The target is a VapC family toxin from a type II toxin-antitoxin system of Micrococcales.

Target sequence: MNLLLDTHVLIWVRAGDPRLPDHFRTAIAEPTNKKFISAITAAEIAVKTTVGKLQAPAEITRSLEHLGFDELPFTHQHAQVLASLPLLHRDPFDRMLIAQALADDLTFLSVDSAVHQYKVKLLHP

Starting minibinder sequence: GKEEESEDELVKYFREQDSEEEELRLEIQFAKYATGYLDLFAEYMKADHGDPDQKKKLEEKLKIIEKKMEEIEKLMEEYEKAEKQ

Modelled complex:
């Protein structure tokens, strides 16, 4: 599977947070799965962090190296899909991530029930 | 009356269309800066200490992009709040 983590899932993975669902943890730990962290997630953390702006992206970069995650840039094709997404919910960061997952046929790891309104691949138990 | 209600509905329809178009524009603009930010940050992390002027220039560019992304995020948040009234 090719996985795209939403921002909350990434934060939980890094923190060892018990809120991370067990089936997400199993999929992320599986060596044959490819795991992506979006440029959108790095930027969201950077703009929402009130302390050490450069520190937050550095921590993400270190996590990518140690956890075997790949970076996913936001491309023109992702923008075309985003332009065609219905406004089913208003979280712009989630919408950008969903557009990437749809365009690249990735499995989107999110616990937000609102994402079920989109025809994006989700990881079910 | 009826004519006023119809005009209010038409004005609301066009305001909603303008708002949705602007939100999409902001989302795309943010995503472009986000990708450039990550690319530039990778350069910053690879910059050798043997060229401290180059690392400082990269840091300055990163801060400019961060400020632009923060401005766009605040605008996107304002549109979200206006809809949740």

Every structure and binding effect described here is a computed prediction, and none has been measured.

How does A31Q alter the way the binder recognises the target? Predicted recognition worsens sharply. Ala31, in the binder's first helix, rests against the target's Phe74, and with glutamine the complex cannot be modelled reliably. The spot probably leaves too little room for a longer side chain.

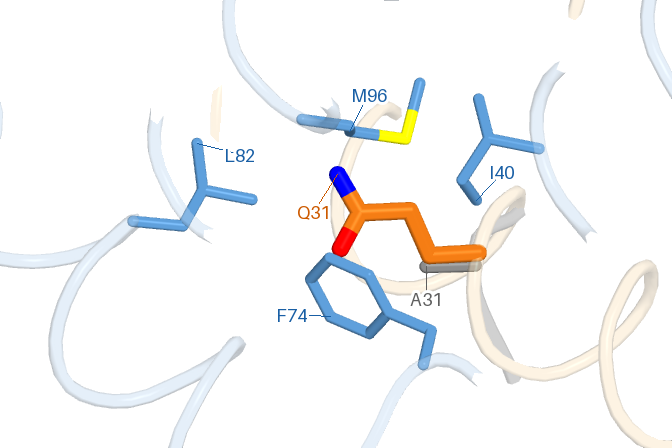
A31Q laid onto the earlier pose near the target's Ile40, Phe74, Leu82 and Met96, with the old side chain gray, the new one orange and target residues blue. Dashes in these pictures mark polar contacts in a single prediction; the text goes by what most predictions agree on, which may be fewer bonds.

Would dropping Y37E from the panel mean missing a better binder? No, predicted binding declines steeply. The binder's Tyr37 lies against the target's Ala46 and Pro57, whereas the glutamate version finds no convincing placement. A charged group is probably a poor substitute for an aromatic ring on this nonpolar surface.

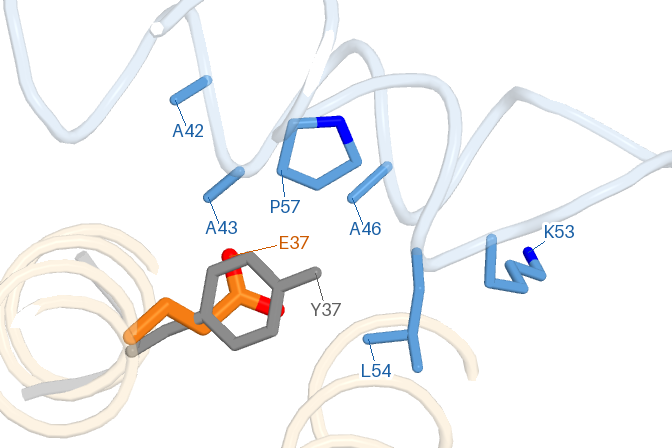
Y37E laid onto the earlier pose near the target's Ala43, Ala46 and Pro57.

After A31W/M76F, does the binder bind more or less avidly? Far less avidly, the prediction suggests. Besides Ala31, this round changes Met76, which reaches from the binder's second helix to the target's Pro92 and Phe93. No dependable complex emerges. Crowding at position 31 would fit the glutamine result, but either swap could be responsible.

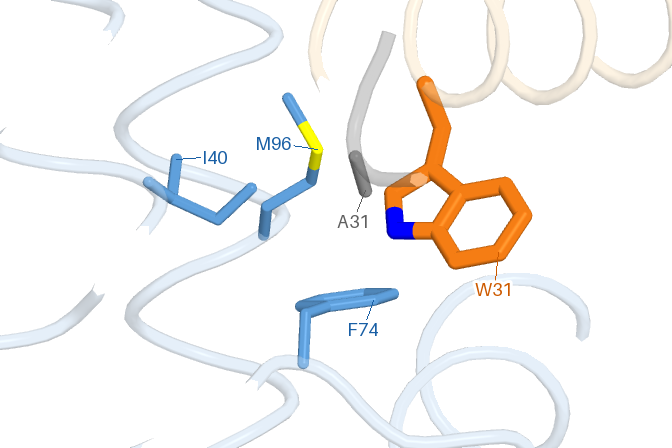
A31W near the target's Ile40, Phe74 and Met96.

What does L24M do to recognition? It is predicted to worsen greatly. Leu24, in the binder's first helix, nestles against the target's Leu82 and Ala83, and methionine leaves the binding position uncertain. Both side chains are hydrophobic and similar in size, so leucine's branched shape may be what matters.

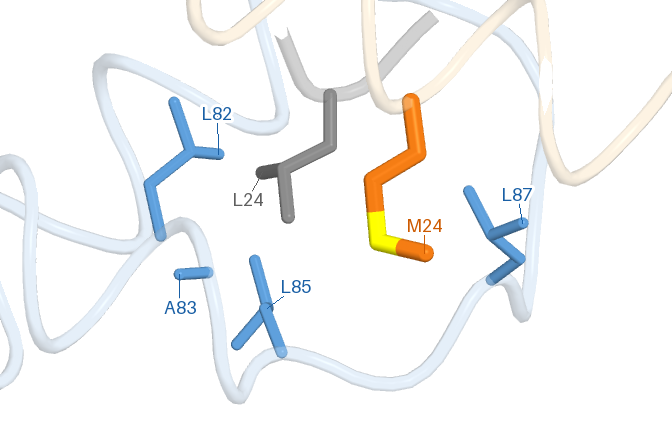
L24M near the target's Leu82, Ala83, Leu85 and Leu87.

Would leaving out E27Y cost us a better binder? No, modelled binding falls a long way. The binder's Glu27 touches the target's Pro92 and forms a salt bridge with its Arg95. The tyrosine version has no trustworthy pose, plausibly because a bulky, neutral ring cannot replace that charge pairing.

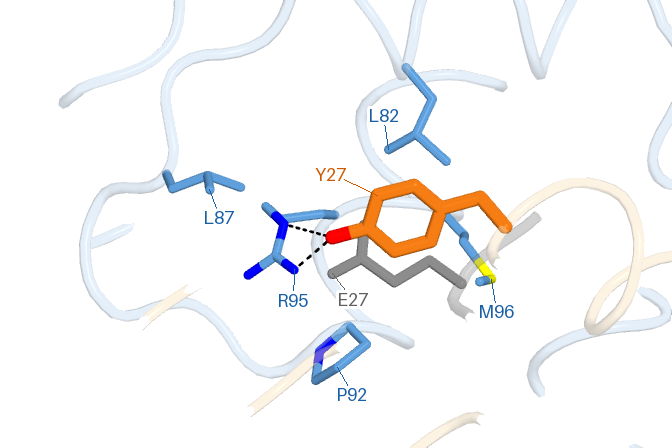
E27Y near the target's Pro92, Arg95 and Met96.

With T35N, is binding more or less avid? More avid, according to the model, so this design becomes the incumbent, the best so far. The binder's Thr35 touches the target's Pro73 and hydrogen-bonds to the backbone of Phe74. Asparagine keeps that bond and leans against Phe74 instead.

Elsewhere, the binder's Glu27, Ile28 and Met45 gain contact with the target's Met96, Ala79 and Arg62, respectively. Binder Tyr37 and Phe41 leave the target's Pro57, and Phe41 also leaves Ala58. The benefit may therefore come from a reseating of the first helix.

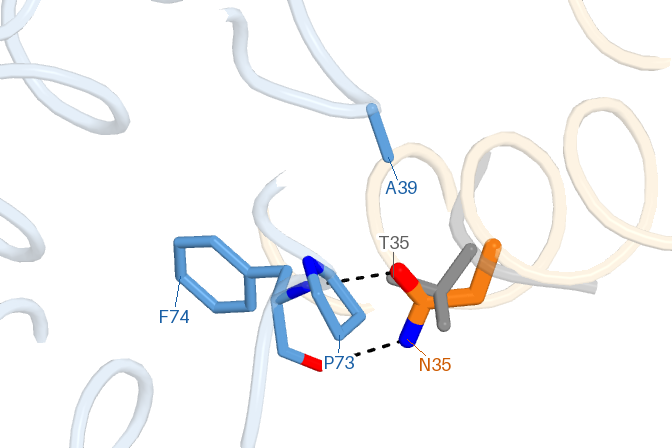
T35N near the target's Ala39, Pro73 and Phe74.

How does E20Q/E77D affect recognition? Predicted recognition is essentially unchanged, and the incumbent stays. Binder position 20 touches the target's Leu87 as either glutamate or glutamine. At position 77, the shorter aspartate preserves the salt bridge to the target's Lys53. Both conservative swaps appear to do the same job as before.

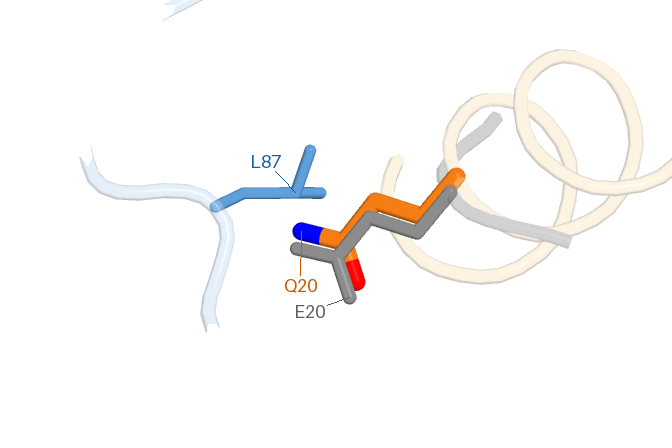
E20Q beside the target's Leu87.

Would skipping F30L/A31L/A34L mean overlooking a better binder? No, binding is expected to be much weaker. In the incumbent, Phe30 meets the target's Ala43, Phe93 and Met96, Ala31 meets Phe74, and Ala34 meets Ala39 and Ile40. With leucine at all three, no credible complex forms. Losing the ring and crowding the alanine sites are both plausible causes, and this round cannot separate them.

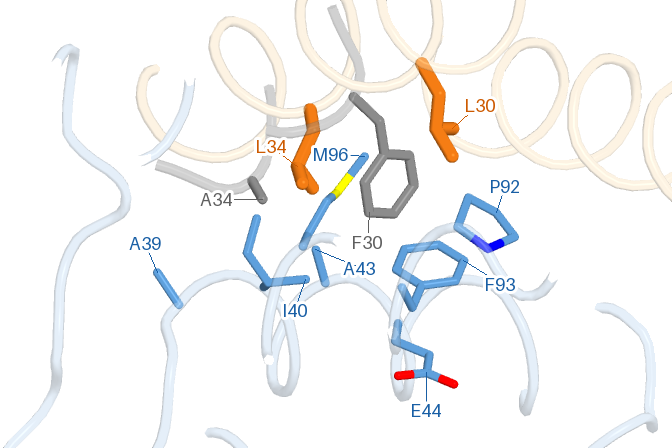
F30L and A34L near the target's Ala39, Ile40, Ala43, Phe93 and Met96.

After F30L/E73Q, does the binder hold on more or less avidly? Much less avidly, by prediction. The binder's Leu30 still reaches the target's Phe93 and Met96 but loses Ala43. Its Gln73 keeps the target's Val47 while giving up Phe93 and the salt bridge to Lys53. The binder's Glu27, Glu70 and Met76 also lose contact with the target's Met96, Val51 and Phe93, respectively. Packing around Phe93 seems to loosen, though neither swap is tested alone.

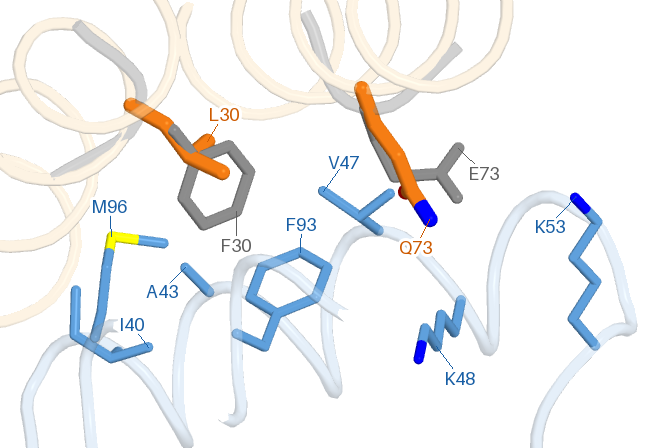
F30L and E73Q near the target's Ala43, Val47, Lys53, Phe93 and Met96.

How does E23L/L24S change recognition of the target? Computed recognition deteriorates badly. The binder's Glu23 forms a salt bridge with the target's Arg90, while leucine only grazes Arg90 and Leu87. Ser24 merely brushes the target's Ala83, where Leu24 sits firmly against both Leu82 and Ala83. A charge pair and a hydrophobic contact vanish together, and either loss could matter.

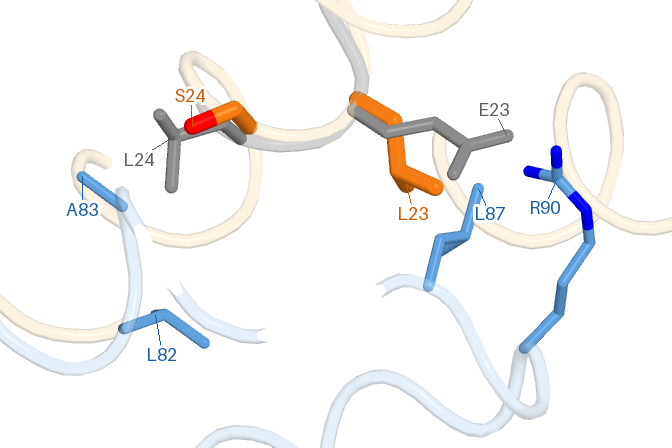
E23L and L24S near the target's Leu82, Ala83, Leu87 and Arg90.

Would dropping L24W mean passing over a better binder? No, predicted binding declines heavily. Tryptophan touches the same target residues as leucine, Leu82 and Ala83, so the contacts do not explain the drop. Together with the methionine and serine rounds, the result suggests a site that needs leucine's particular size and shape.

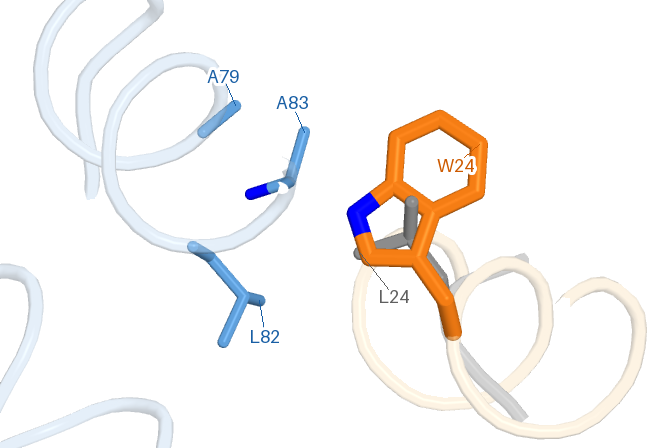
L24W near the target's Ala79, Leu82 and Ala83.

Does E21K/F41L make binding more or less avid? More avid in the model, and both swaps enter the incumbent. Binder position 21 has no lasting target contact with either charge, and position 41 only skims the target's Thr61 before and after. The binder's Tyr37 does gain contact with the target's Ala43. A smaller neighbour one helical turn away might let that ring settle, but the contacts explain little and neither swap can take the credit.

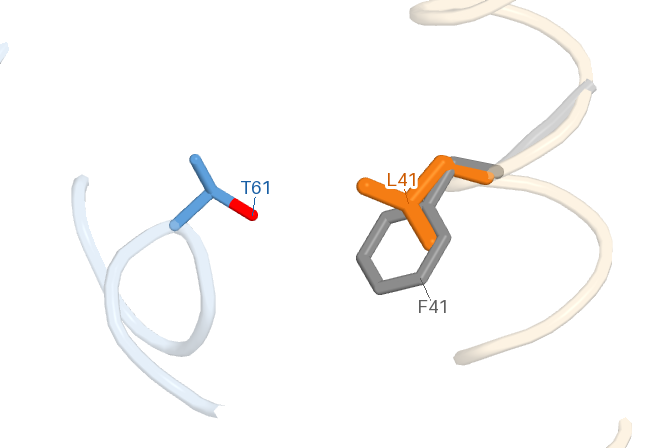
F41L beside the target's Thr61.

What happens to recognition with M45I/K63R? It is predicted to stay about the same, so neither swap is kept from this round. The binder's Ile45 lies against the target's Arg62 just as methionine does, and position 63 makes no steady contact as lysine or arginine. Binder Tyr37 loses the target's Ala43 at no evident cost, which cautions against making much of that contact.

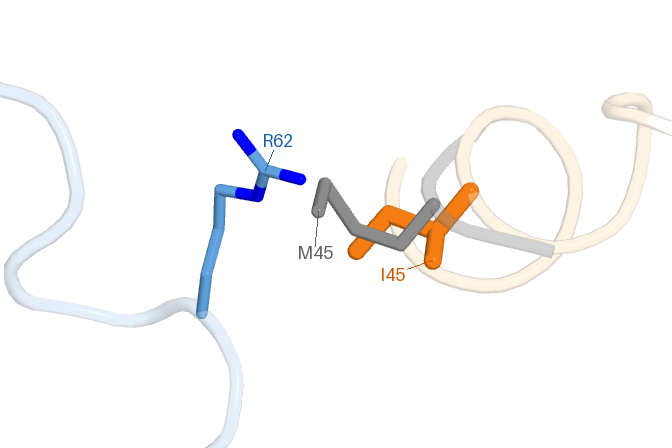
M45I beside the target's Arg62.

Would omitting V11A mean missing a better binder? No, it is expected to bind about as well, and the incumbent stands. Position 11, early in the binder's first helix, has no sustained target contact as valine or alanine, which probably explains why trimming it matters so little.

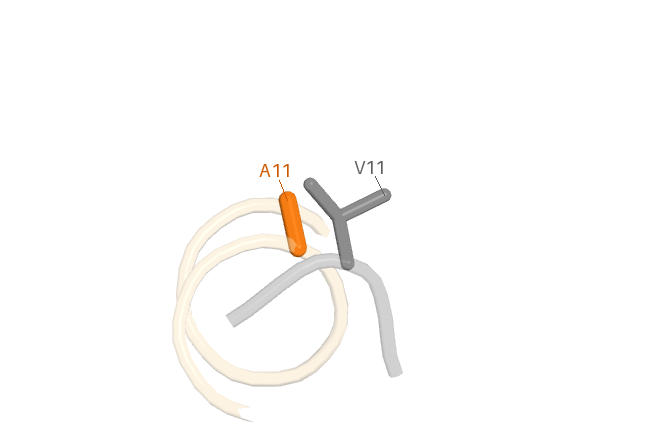
V11A, with no target residue close enough to be drawn.

After E73L, is binding more or less avid? Apparently neither, as predicted binding hardly moves, and the incumbent keeps Glu73. Leucine gives up the salt bridge to the target's Lys53, retains its Val47 and Phe93, and adds Lys48. Nonpolar contact may make up for the lost charge pair. The bridge thus looks dispensable, which points to F30L or the lost Phe93 contacts as likelier causes of the F30L/E73Q result.

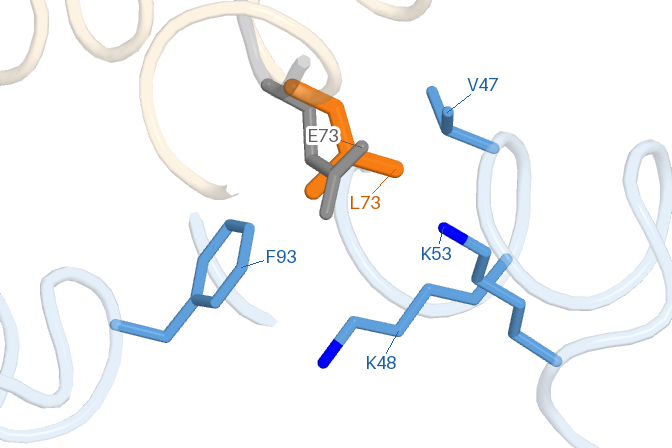
E73L near the target's Val47, Lys48, Lys53 and Phe93.

How does M45I/E66I/K84D alter recognition? Predicted recognition improves, and all three swaps join the incumbent. Binder position 45 stays against the target's Arg62. In the second helix, Glu66 only just reaches the target's Val47, whereas isoleucine settles against its Ala46 and Thr50. Lys84 has no steady partner, but aspartate forms a salt bridge with the target's Arg90. Since M45I made little difference alongside K63R, the new hydrophobic contact and charge pair are the likelier contributors, though their shares are unknown.

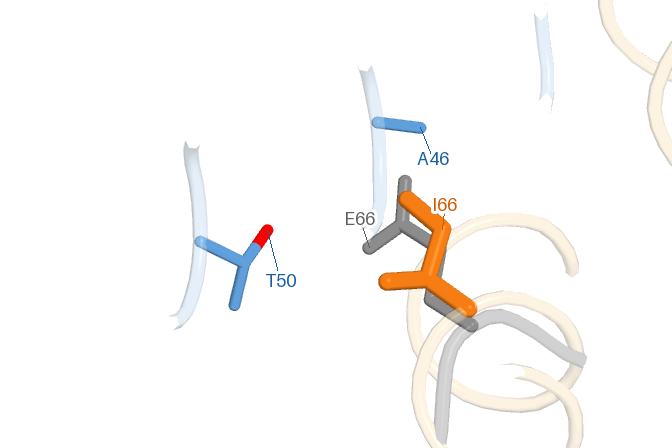
E66I near the target's Ala46 and Thr50.

The best design overall carries E21K/T35N/F41L/M45I/E66I/K84D. Its interface is modelled with confidence, and it is predicted to bind far better than the starting design.

Final sequence: GKEEESEDELVKYFREQDSEKEELRLEIQFAKYANGYLDLLAEYIKADHGDPDQKKKLEEKLKIIIKKMEEIEKLMEEYEKAEDQ

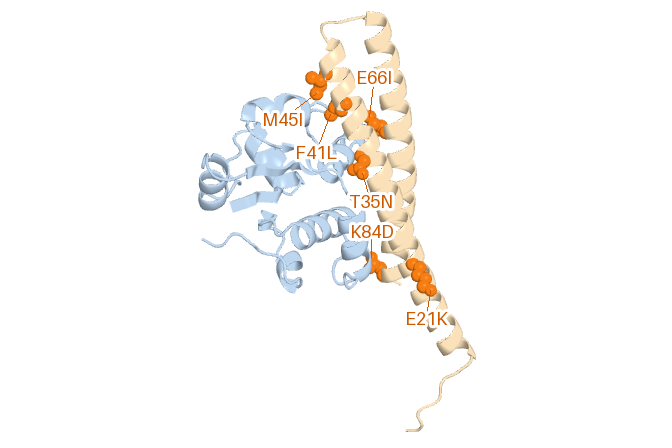
The whole final complex, with the target pale blue, the binder pale orange and side chains that differ from the start as orange spheres.

For this target, the predictions favor a closely fitted first helix. Leu24 suits the target's Leu82 and Ala83, and aromatic Phe30 spans its Ile40, Ala43, Phe93 and Met96. Binder position 31 seems to need a small side chain against the target's Phe74, and alanine is also the safer choice at 34, though it was never changed alone. Asn35 hydrogen-bonds to the backbone of the target's Phe74, while Tyr37 covers its Ala42, Ala43 and Ala46.

On the second helix, the predictions favor nonpolar contact, with Ile66 against the target's Ala46 and Thr50, Met76 against its Pro92 and Phe93, and glutamate or leucine at 73 reaching its Val47 and Phe93. Acidic binder residues suit the target's positive charges: Glu27 pairs with Arg95, glutamate or aspartate at 77 with Lys53, and Asp84 with Arg90.

The swaps to avoid, by these predictions, are those that enlarge the binder's Ala31, replace Leu24, shrink Phe30, trade Glu27 for a bulky neutral ring or put an acid in place of Tyr37.